The target was a STAS/SEC14 domain-containing protein from an unclassified Sphingomonas.

Target sequence: MNGTFDIVVDADRDLVVMRLAGFFDADTLGRFLAARAVAARQLRCGPNRHLSLTDISAISIQAQDMVAAFGAVLADPSFRSRRLAFVVATSLARVQLRRALGRRIDHDVAFFTDHAAAMRWLLTADARQVAA

Starting antibody Fv, numbered sequentially along its heavy (H:) and light (L:) chains: VH: EVQLQESGPSLVKPSQTLSLTCSVTGDSITDGYWSWIRKFPGNKLEYMGYILYDGDTYYHPSLKSRISITRDTSKNQYYLQLNSVTTEDTATYYCARGNFDYWGQGTSVTVSS VL: DIVLTQSPATLSVTPGDSVSLSCRASQSIFNFLHWYQQKSHESPRLLIKYASQSLSGIPSRFSGSGSGTDFTLSINSVETEDFGMYFCQQALFLPKTFGGGTKLEIK

Predicted starting complex, target first:
Amino acid sequence: MNGTFDIVVDADRDLVVMRLAGFFDADTLGRFLAARAVAARQLRCGPNRHLSLTDISAISIQAQDMVAAFGAVLADPSFRSRRLAFVVATSLARVQLRRALGRRIDHDVAFFTDHAAAMRWLLTADARQVAA
Amino acid sequence: EVQLQESGPSLVKPSQTLSLTCSVTGDSITDGYWSWIRKFPGNKLEYMGYILYDGDTYYHPSLKSRISITRDTSKNQYYLQLNSVTTEDTATYYCARGNFDYWGQGTSVTVSS
Amino acid sequence: DIVLTQSPATLSVTPGDSVSLSCRASQSIFNFLHWYQQKSHESPRLLIKYASQSLSGIPSRFSGSGSGTDFTLSINSVETEDFGMYFCQQALFLPKTFGGGTKLEIK
Repeated sequence: MNGTFDIVVDADRDLVVMRLAGFFDADTLGRFLAARAVAARQLRCGPNRHLSLTDISAISIQAQDMVAAFGAVLADPSFRSRRLAFVVATSLARVQLRRALGRRIDHDVAFFTDHAAAMRWLLTADARQVAA
Repeated sequence: EVQLQESGPSLVKPSQTLSLTCSVTGDSITDGYWSWIRKFPGNKLEYMGYILYDGDTYYHPSLKSRISITRDTSKNQYYLQLNSVTTEDTATYYCARGNFDYWGQGTSVTVSS
Repeated sequence: DIVLTQSPATLSVTPGDSVSLSCRASQSIFNFLHWYQQKSHESPRLLIKYASQSLSGIPSRFSGSGSGTDFTLSINSVETEDFGMYFCQQALFLPKTFGGGTKLEIK
């Protein structure tokens, strides 16, 4: 039941893949965010240009203060990615995420129950498009 | 090296609009986010808001009815407008890169009739 | 808004003394606490980020500790160039907020 996280960076794709599981407390959230900051140094793109996949299919229901902290993290521009895919196990988790995301205007967020589908959506030609 | 420089009037009359410019060199304002902070007499710091790399903004709730942050990406500048100023808006105004690792030198603004 | 309370308001010391400055948050901000130094007529200078992370170009006599609501900036063997204002800042919740500052002055 303890909170755990895993962070993998694919620098060739400008992609960060994160998995969060269990119950997070303050120490675990702090360690996660520190680990994410270290992992983000592997990215070659400029700030906020990366793709992000966040798999929370194994996450437990969190205490209200932790929900508020996750909401604050999602709202902070320092953590914003160009596109964000969530992998969720339940419609309840999806509803809670939609509420947390209502603190920022972000139209490049999508929800999936399947990791492969999330990855395909992130890696579409539009996500990797050469705009110039 | 990243440098930020504020410019604008040092004296503004009550009820007028305060307009400031932040000129950025050594980085692009189309990356990350860019902030305005002010320091009141008595050393009180207030975070005013930011403009994101894509032009979206955040404003402090106490200012949201009177503040506007805009940008000109071709000049690599972003701007502060604060409407309907009072003497309580007298402060030193700073622009800063989003993680506050680079600050402008600050510009002192007095609101006085 | 998250209130940050810094203490003491003023700290008078002799060069060579070691000191600790306190910052207390009104609710948990985890490790999202930054420390700044501001000398007269200068811009704030980032000293410590995320409660305890060192920065290039900052003397090693500066260190930070704490998490949650209680944070400390420590200065080992204060030098004459260290006198000035010190602010803490929380970086988790919007609006971001600053403490009222601690003035470090010569005794």

All structures and effects described here were computed, and none was measured in an experiment.

## Design 1: H:L52R/L:F93A

H:L52, in CDR-H2, lay against P77 and R80 of the target (whose residues carry no prefix), while L:F93, in CDR-L3, covered A68 and A72. Changing them to arginine and alanine was predicted to impair binding, so the starting antibody remained the parent sequence. The variant could not be placed reliably on the target. A positive charge beside R80 or the loss of a ring over the alanines could each have been responsible.

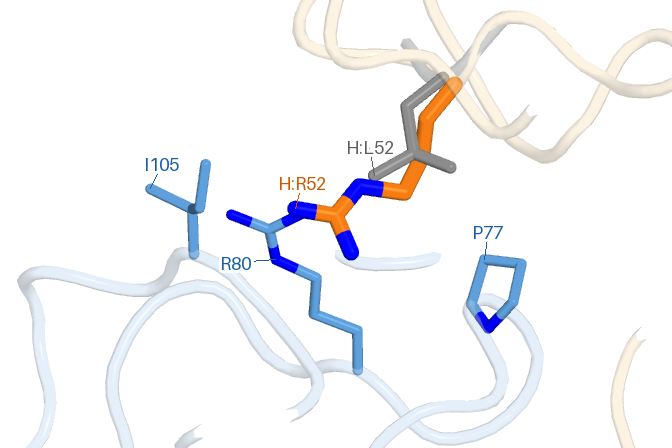
H:L52R near P77, R80 and I105, with the variant laid onto the earlier pose, the old side chain in gray, the new one in orange and target residues in blue. In every panel, a dashed line is a polar contact in that particular model; only those that persist from model to model count as bonds in the text.

## Design 2: H:D31N/L:F30L

H:D31 touched P47 and formed a salt bridge with R49, and L:F30 rested on A26, M66 and A69. With asparagine and leucine in their places, the design scored below the parent sequence. The neutral amide kept P47 but lost the salt bridge, and the leucine reached only A69. The bridge from L:K96 to D76 also disappeared, so the cost may have been spread over both chains.

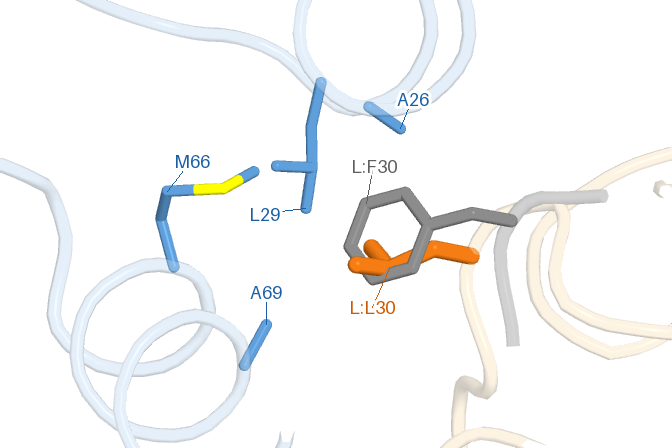
L:F30L with A26, L29, M66 and A69.

## Design 3: L:F30I

Here isoleucine alone replaced the CDR-L1 ring that sat on A26, M66 and A69. Predicted binding was essentially unchanged, and the substitution was not kept. Isoleucine held on to A26 and traded M66 and A69 for L29, which suggested that this nonpolar patch could be covered in more than one way.

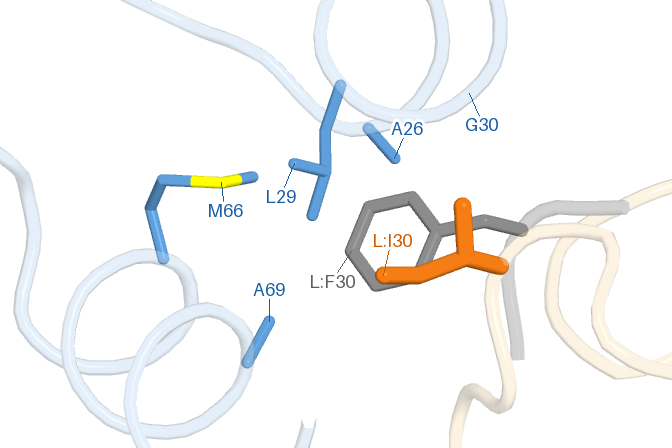
L:F30I with A26, L29, G30, M66 and A69.

## Design 4: H:Y50V/L:F30Y

H:Y50, which leaned on P77, became valine, and L:F30 gained a hydroxyl over its nonpolar patch. The pair scored far below the parent sequence and yielded no trustworthy model of the complex. Valine may have been too short to reach the proline, or the hydroxyl may have been poorly accommodated, but the two effects could not be separated.

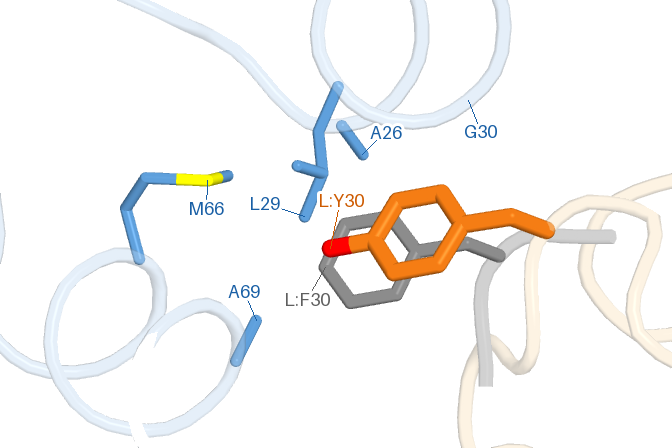
L:F30Y with A26, L29, G30, M66 and A69.

## Design 5: L:F32A

L:F32, in CDR-L1, contacted L33 on a target helix. Cutting it back to alanine was predicted to improve binding, and this design became the parent sequence. The alanine only grazed L33, but L:Y50 now lay against that leucine, and L:N31 met G30 and hydrogen-bonded to its backbone. The bulky ring had probably been keeping its neighbours away from the helix.

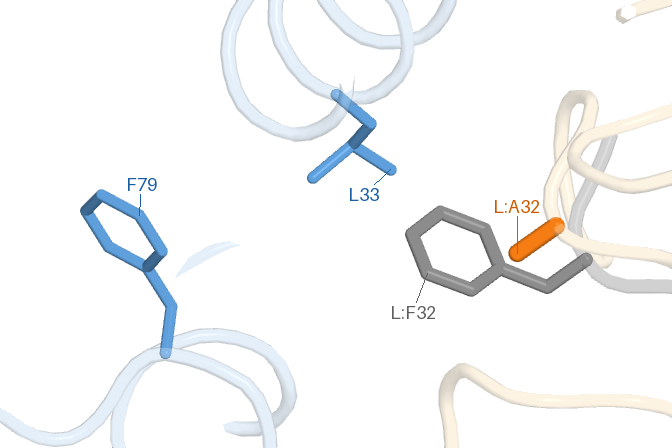
L:F32A with L33 and F79.

## Design 6: H:G32L/L:A32E/L:K96Y

H:G32 shared a backbone-to-backbone hydrogen bond with P47, L:A32 brushed L33, and L:K96 paired with D76. Substituting leucine, glutamate and tyrosine, respectively, was predicted to impair binding severely. No dependable pose emerged. Plausible causes included crowding at a close backbone contact, a charge next to a leucine, and the removal of the positive partner of D76.

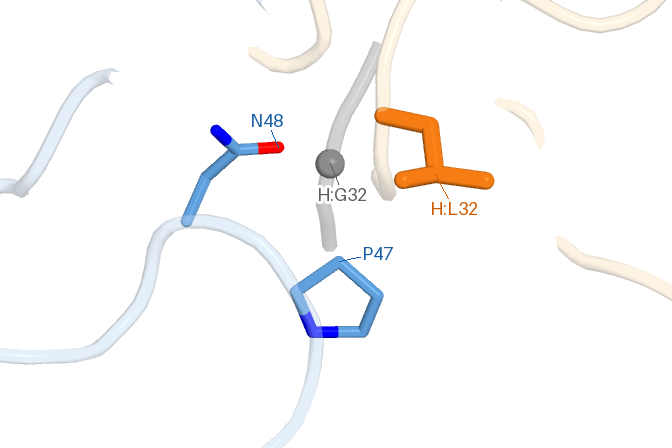
H:G32L with P47 and N48.

## Design 7: H:D56E

H:D56, in CDR-H2, formed a salt bridge with R80. Lengthening it to glutamate gave a design that scored level with the parent sequence, which stayed in place. The bridge survived, presumably because the flexible arginine could meet a carboxylate at either length.

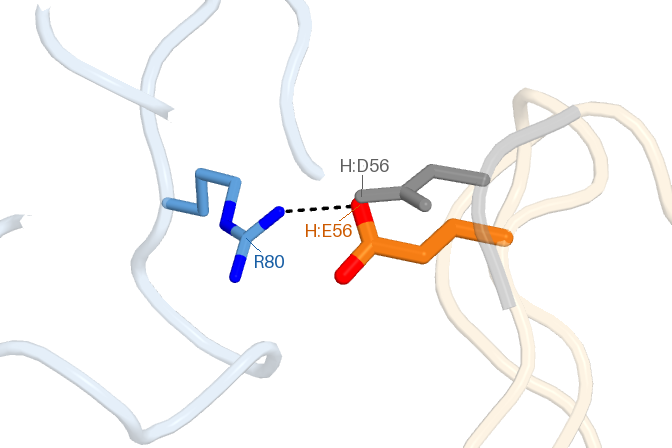
H:D56E with R80.

## Design 8: L:N31Y

L:N31 sat against G30 and hydrogen-bonded to its backbone. A tyrosine here scored below the parent sequence. It still touched G30, but the hydrogen bond was gone and L:Y50 no longer reached L33. Glycine leaves a helix backbone exposed, and a compact amide seemed to use that opening better than a large ring.

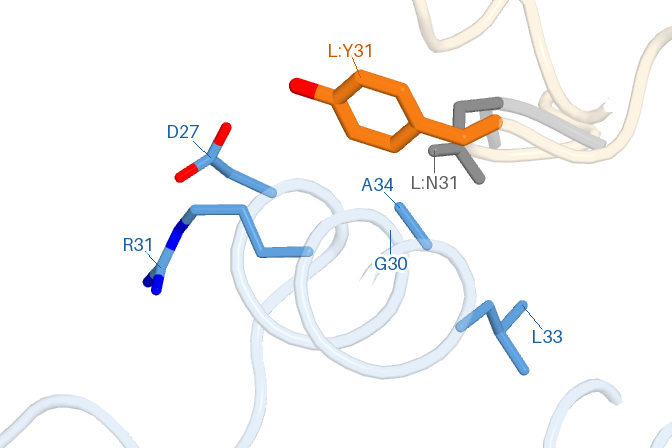
L:N31Y with D27, G30, R31, L33 and A34.

## Design 9: H:D56N/L:F30Y/L:F93V

In the parent sequence, H:D56 paired with R80, L:F30 covered A26, L29, M66 and A69, and L:F93 touched A72. The design carrying asparagine, tyrosine and valine at these sites scored far lower. The tyrosine and valine kept their predecessors' partners, but the asparagine made no lasting contact and L:L92 came away from A72. A new hydrogen bond from H:T30 to R49 did not compensate. The missing salt bridge was a likely contributor, although L:F30Y had also been part of the steep drop in design 4.

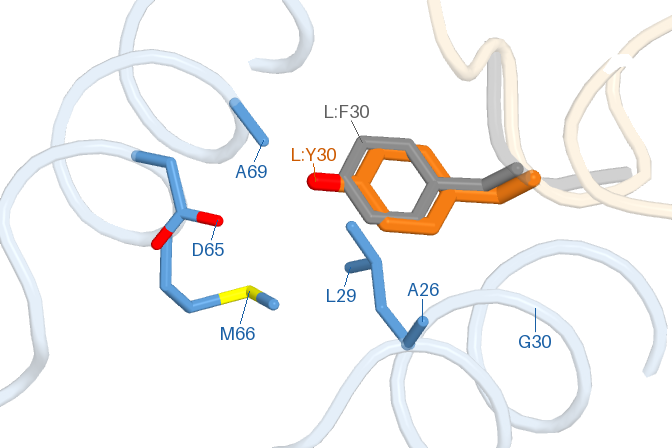
L:F30Y with A26, L29, G30, D65, M66 and A69.

## Design 10: H:Y33W

H:Y33, in CDR-H1, lay against P77 and S78 and hydrogen-bonded to the serine. Tryptophan made no appreciable difference to predicted binding and was not carried forward. It touched the same residues without the hydrogen bond, so either that bond mattered little or the larger ring made up for it.

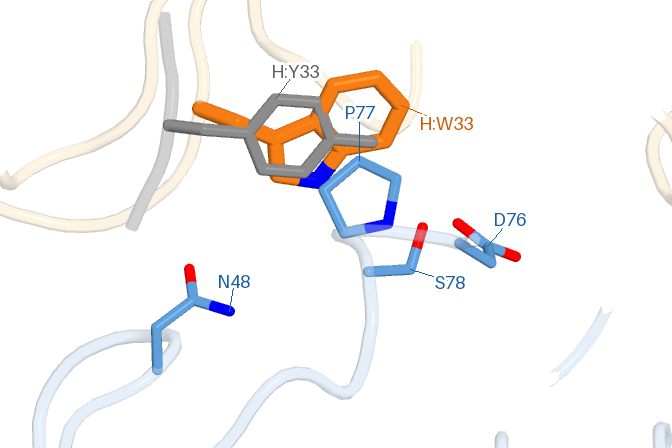
H:Y33W with N48, D76, P77 and S78.

## Design 11: L:N31L/L:A32H/L:L94G

Leucine replaced L:N31, the hydrogen-bonding partner of G30, while histidine and glycine replaced L:A32 and L:L94, which lightly touched L33 and A75, respectively. Together they were predicted to impair binding. The leucine met G30 and A34 without the hydrogen bond, the histidine lay on L33, and the glycine had no stable partner. L:Y50 lost L33 and A37, and H:Y33 no longer rested on S78. As in design 8, extra bulk in CDR-L1 may have pushed L:Y50 off the helix.

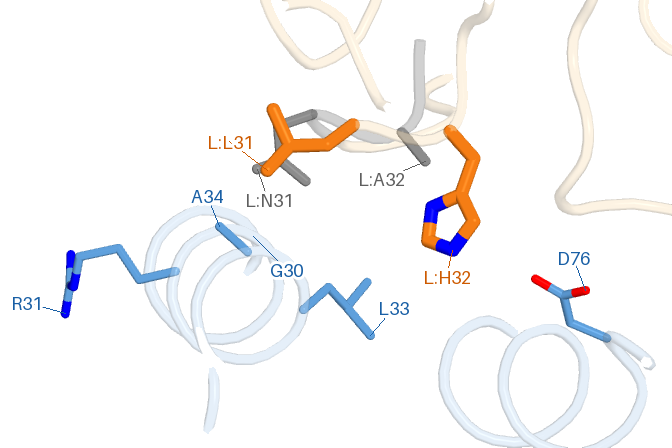
L:N31L and L:A32H with G30, R31, L33, A34 and D76.

## Design 12: H:L52F/H:G98N

H:L52 by now touched only R80, and H:G98, in CDR-H3, had no consistent contact. With phenylalanine and asparagine there, the design scored above the parent sequence and replaced it. The ring spanned N48, P77 and R80, while the asparagine skimmed P47 and N48. Nearby, H:Y53 gained a contact with R49 and a hydrogen bond to the N48 backbone. Fuller packing between the P47–R49 loop and P77 probably helped, though neither substitution was tested alone.

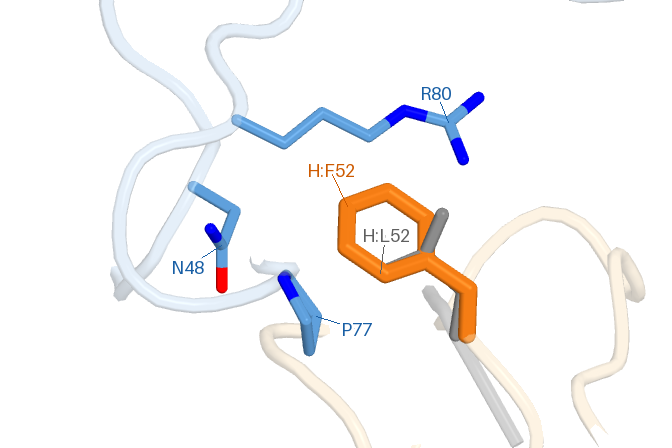
H:L52F with N48, P77 and R80.

## Design 13: H:Y53S

H:Y53 lay along N48 and R49 and hydrogen-bonded to the N48 backbone. Shrinking it to serine was predicted to impair binding. The serine scarcely reached N48, and although H:G32 gained a backbone hydrogen bond to that residue, H:D56 lost a salt bridge with R103 and L:Q53 lost a hydrogen bond with R41. Serine kept a hydroxyl but apparently lacked the reach and surface to hold this loop.

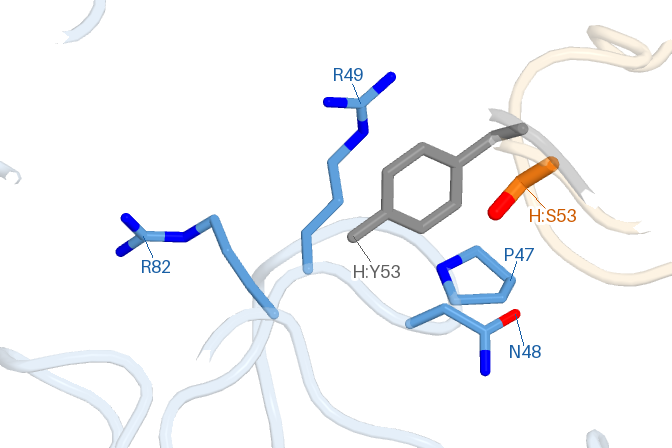
H:Y53S with P47, N48, R49 and R82.

## Design 14: H:T30D/H:N99E/L:A91G

H:T30, H:N99 and L:A91 made only glancing contact with R49, S78 and D76, respectively. Changing them to aspartate, glutamate and glycine was predicted to improve binding, and all were carried into the new parent sequence. H:D30 formed a salt bridge and a backbone hydrogen bond with R49, H:E99 settled against S78, and L:G91 remained marginal. The gain came despite the loss of the hydrogen bond from H:Y33 to S78 and the bridge from H:D56 to R103. Another acid at R49 was an attractive explanation, but it was never isolated.

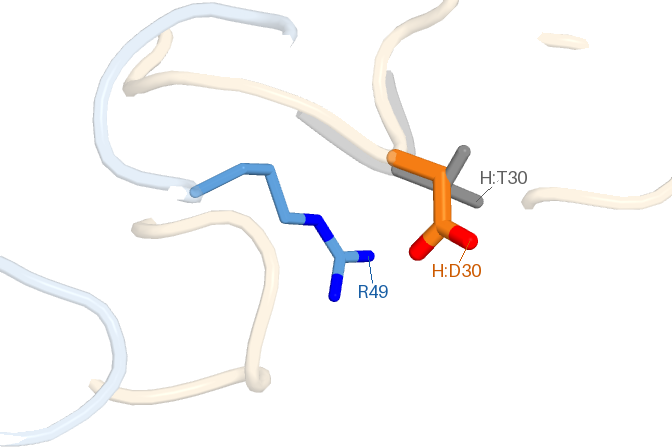
H:T30D with R49.

## Design 15: H:D56T/L:Y50G/L:F93Y

H:D56 now bridged R80 and R104, L:Y50 covered L33 and A37, and L:F93 touched A72. Threonine, glycine and tyrosine at these positions scored below the parent sequence. The tyrosine kept A72, but the threonine offered only a hydrogen bond to R80 and the glycine left the helix uncovered. Elsewhere, H:D30 lost its bridge to R49, H:D31 left G46 and L:F30 left M66. Weaker charge pairing and thinner nonpolar packing probably both contributed.

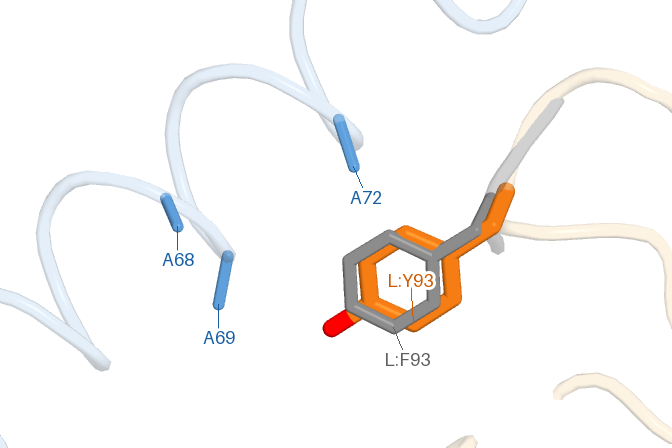
L:F93Y with A68, A69 and A72.

## Design 16: H:F52L/H:D56L/L:L94I

Leucines replaced H:F52, which spanned N48, P77 and R80, and H:D56, the partner of R80 and R104. Isoleucine replaced L:L94 at its faint contact with A75. The predicted result was a large impairment of binding, with no reliable placement on the target. Removing both the ring and the charge around R80 seemed a likelier cause than the conservative light-chain change.

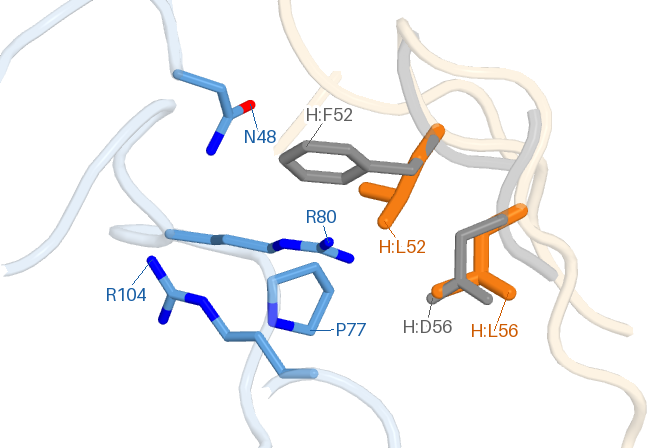
H:F52L and H:D56L with N48, P77, R80 and R104.

## Design 17: H:N98D

H:N98 rested against P47. With aspartate there, the design scored about the same as the parent sequence, which was retained. The similarly shaped acid kept P47 and found no salt-bridge partner. H:Y33 and H:E99 both gained hydrogen bonds to S78, but these contacts did not translate into a predicted benefit.

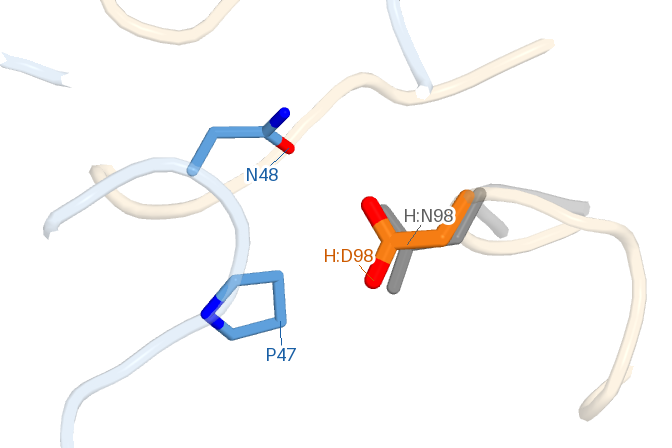
H:N98D with P47 and N48.

## What the predictions favored

Design 14 was the best overall, scoring far above the starting antibody with a confidently modelled interface. It carried H:T30D/H:L52F/H:G98N/H:N99E and L:F32A/L:A91G.

Final sequences: VH: EVQLQESGPSLVKPSQTLSLTCSVTGDSIDDGYWSWIRKFPGNKLEYMGYIFYDGDTYYHPSLKSRISITRDTSKNQYYLQLNSVTTEDTATYYCARNEFDYWGQGTSVTVSS VL: DIVLTQSPATLSVTPGDSVSLSCRASQSIFNALHWYQQKSHESPRLLIKYASQSLSGIPSRFSGSGSGTDFTLSINSVETEDFGMYFCQQGLFLPKTFGGGTKLEIK

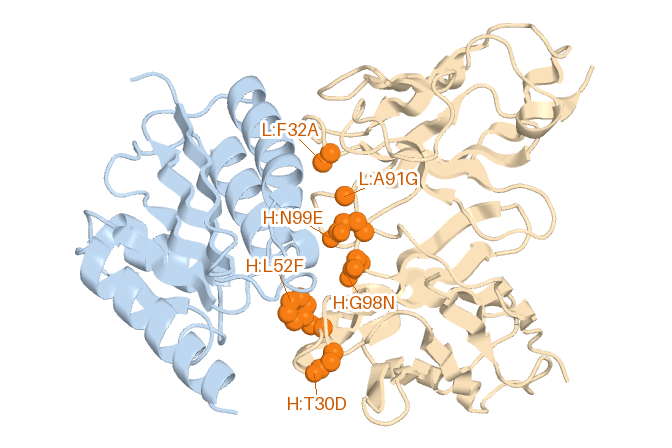
The final complex, with the target in pale blue, the antibody in pale orange and the side chains that differ from the start as orange spheres.

On the heavy chain, the predictions favored acids facing the target's arginines and aromatic rings around its P47–R49 loop and P77. H:D30 and H:D31 paired with R49, H:D54 with R80, and H:D56 with R80 and R104. Glutamate served equally well at H:56, whereas every design with an uncharged residue there scored lower, always alongside other substitutions. H:Y33, H:Y50, H:F52 and H:Y53 supplied the rings, with tryptophan tolerated at H:33 and serine disfavored at H:53. H:G32 sat backbone to backbone with P47.

On the light chain, the predictions favored nonpolar cover for the helices, with room to approach them closely. That meant phenylalanine or isoleucine at L:30, L:Y50 over L33 and A37, and L:L92 and L:F93 over A72. A small alanine at L:32 and an asparagine at L:31 went with a hydrogen bond to the exposed G30 backbone, while L:K96 supplied the positive charge for D76.

The changes to avoid, on the evidence of single substitutions, were large rings at L:31 or L:32 and trimming H:Y53. Combined substitutions also argued, less directly, against neutralizing the salt bridges, placing an arginine beside R80, putting tyrosine at L:30, or shrinking H:Y50 or L:Y50.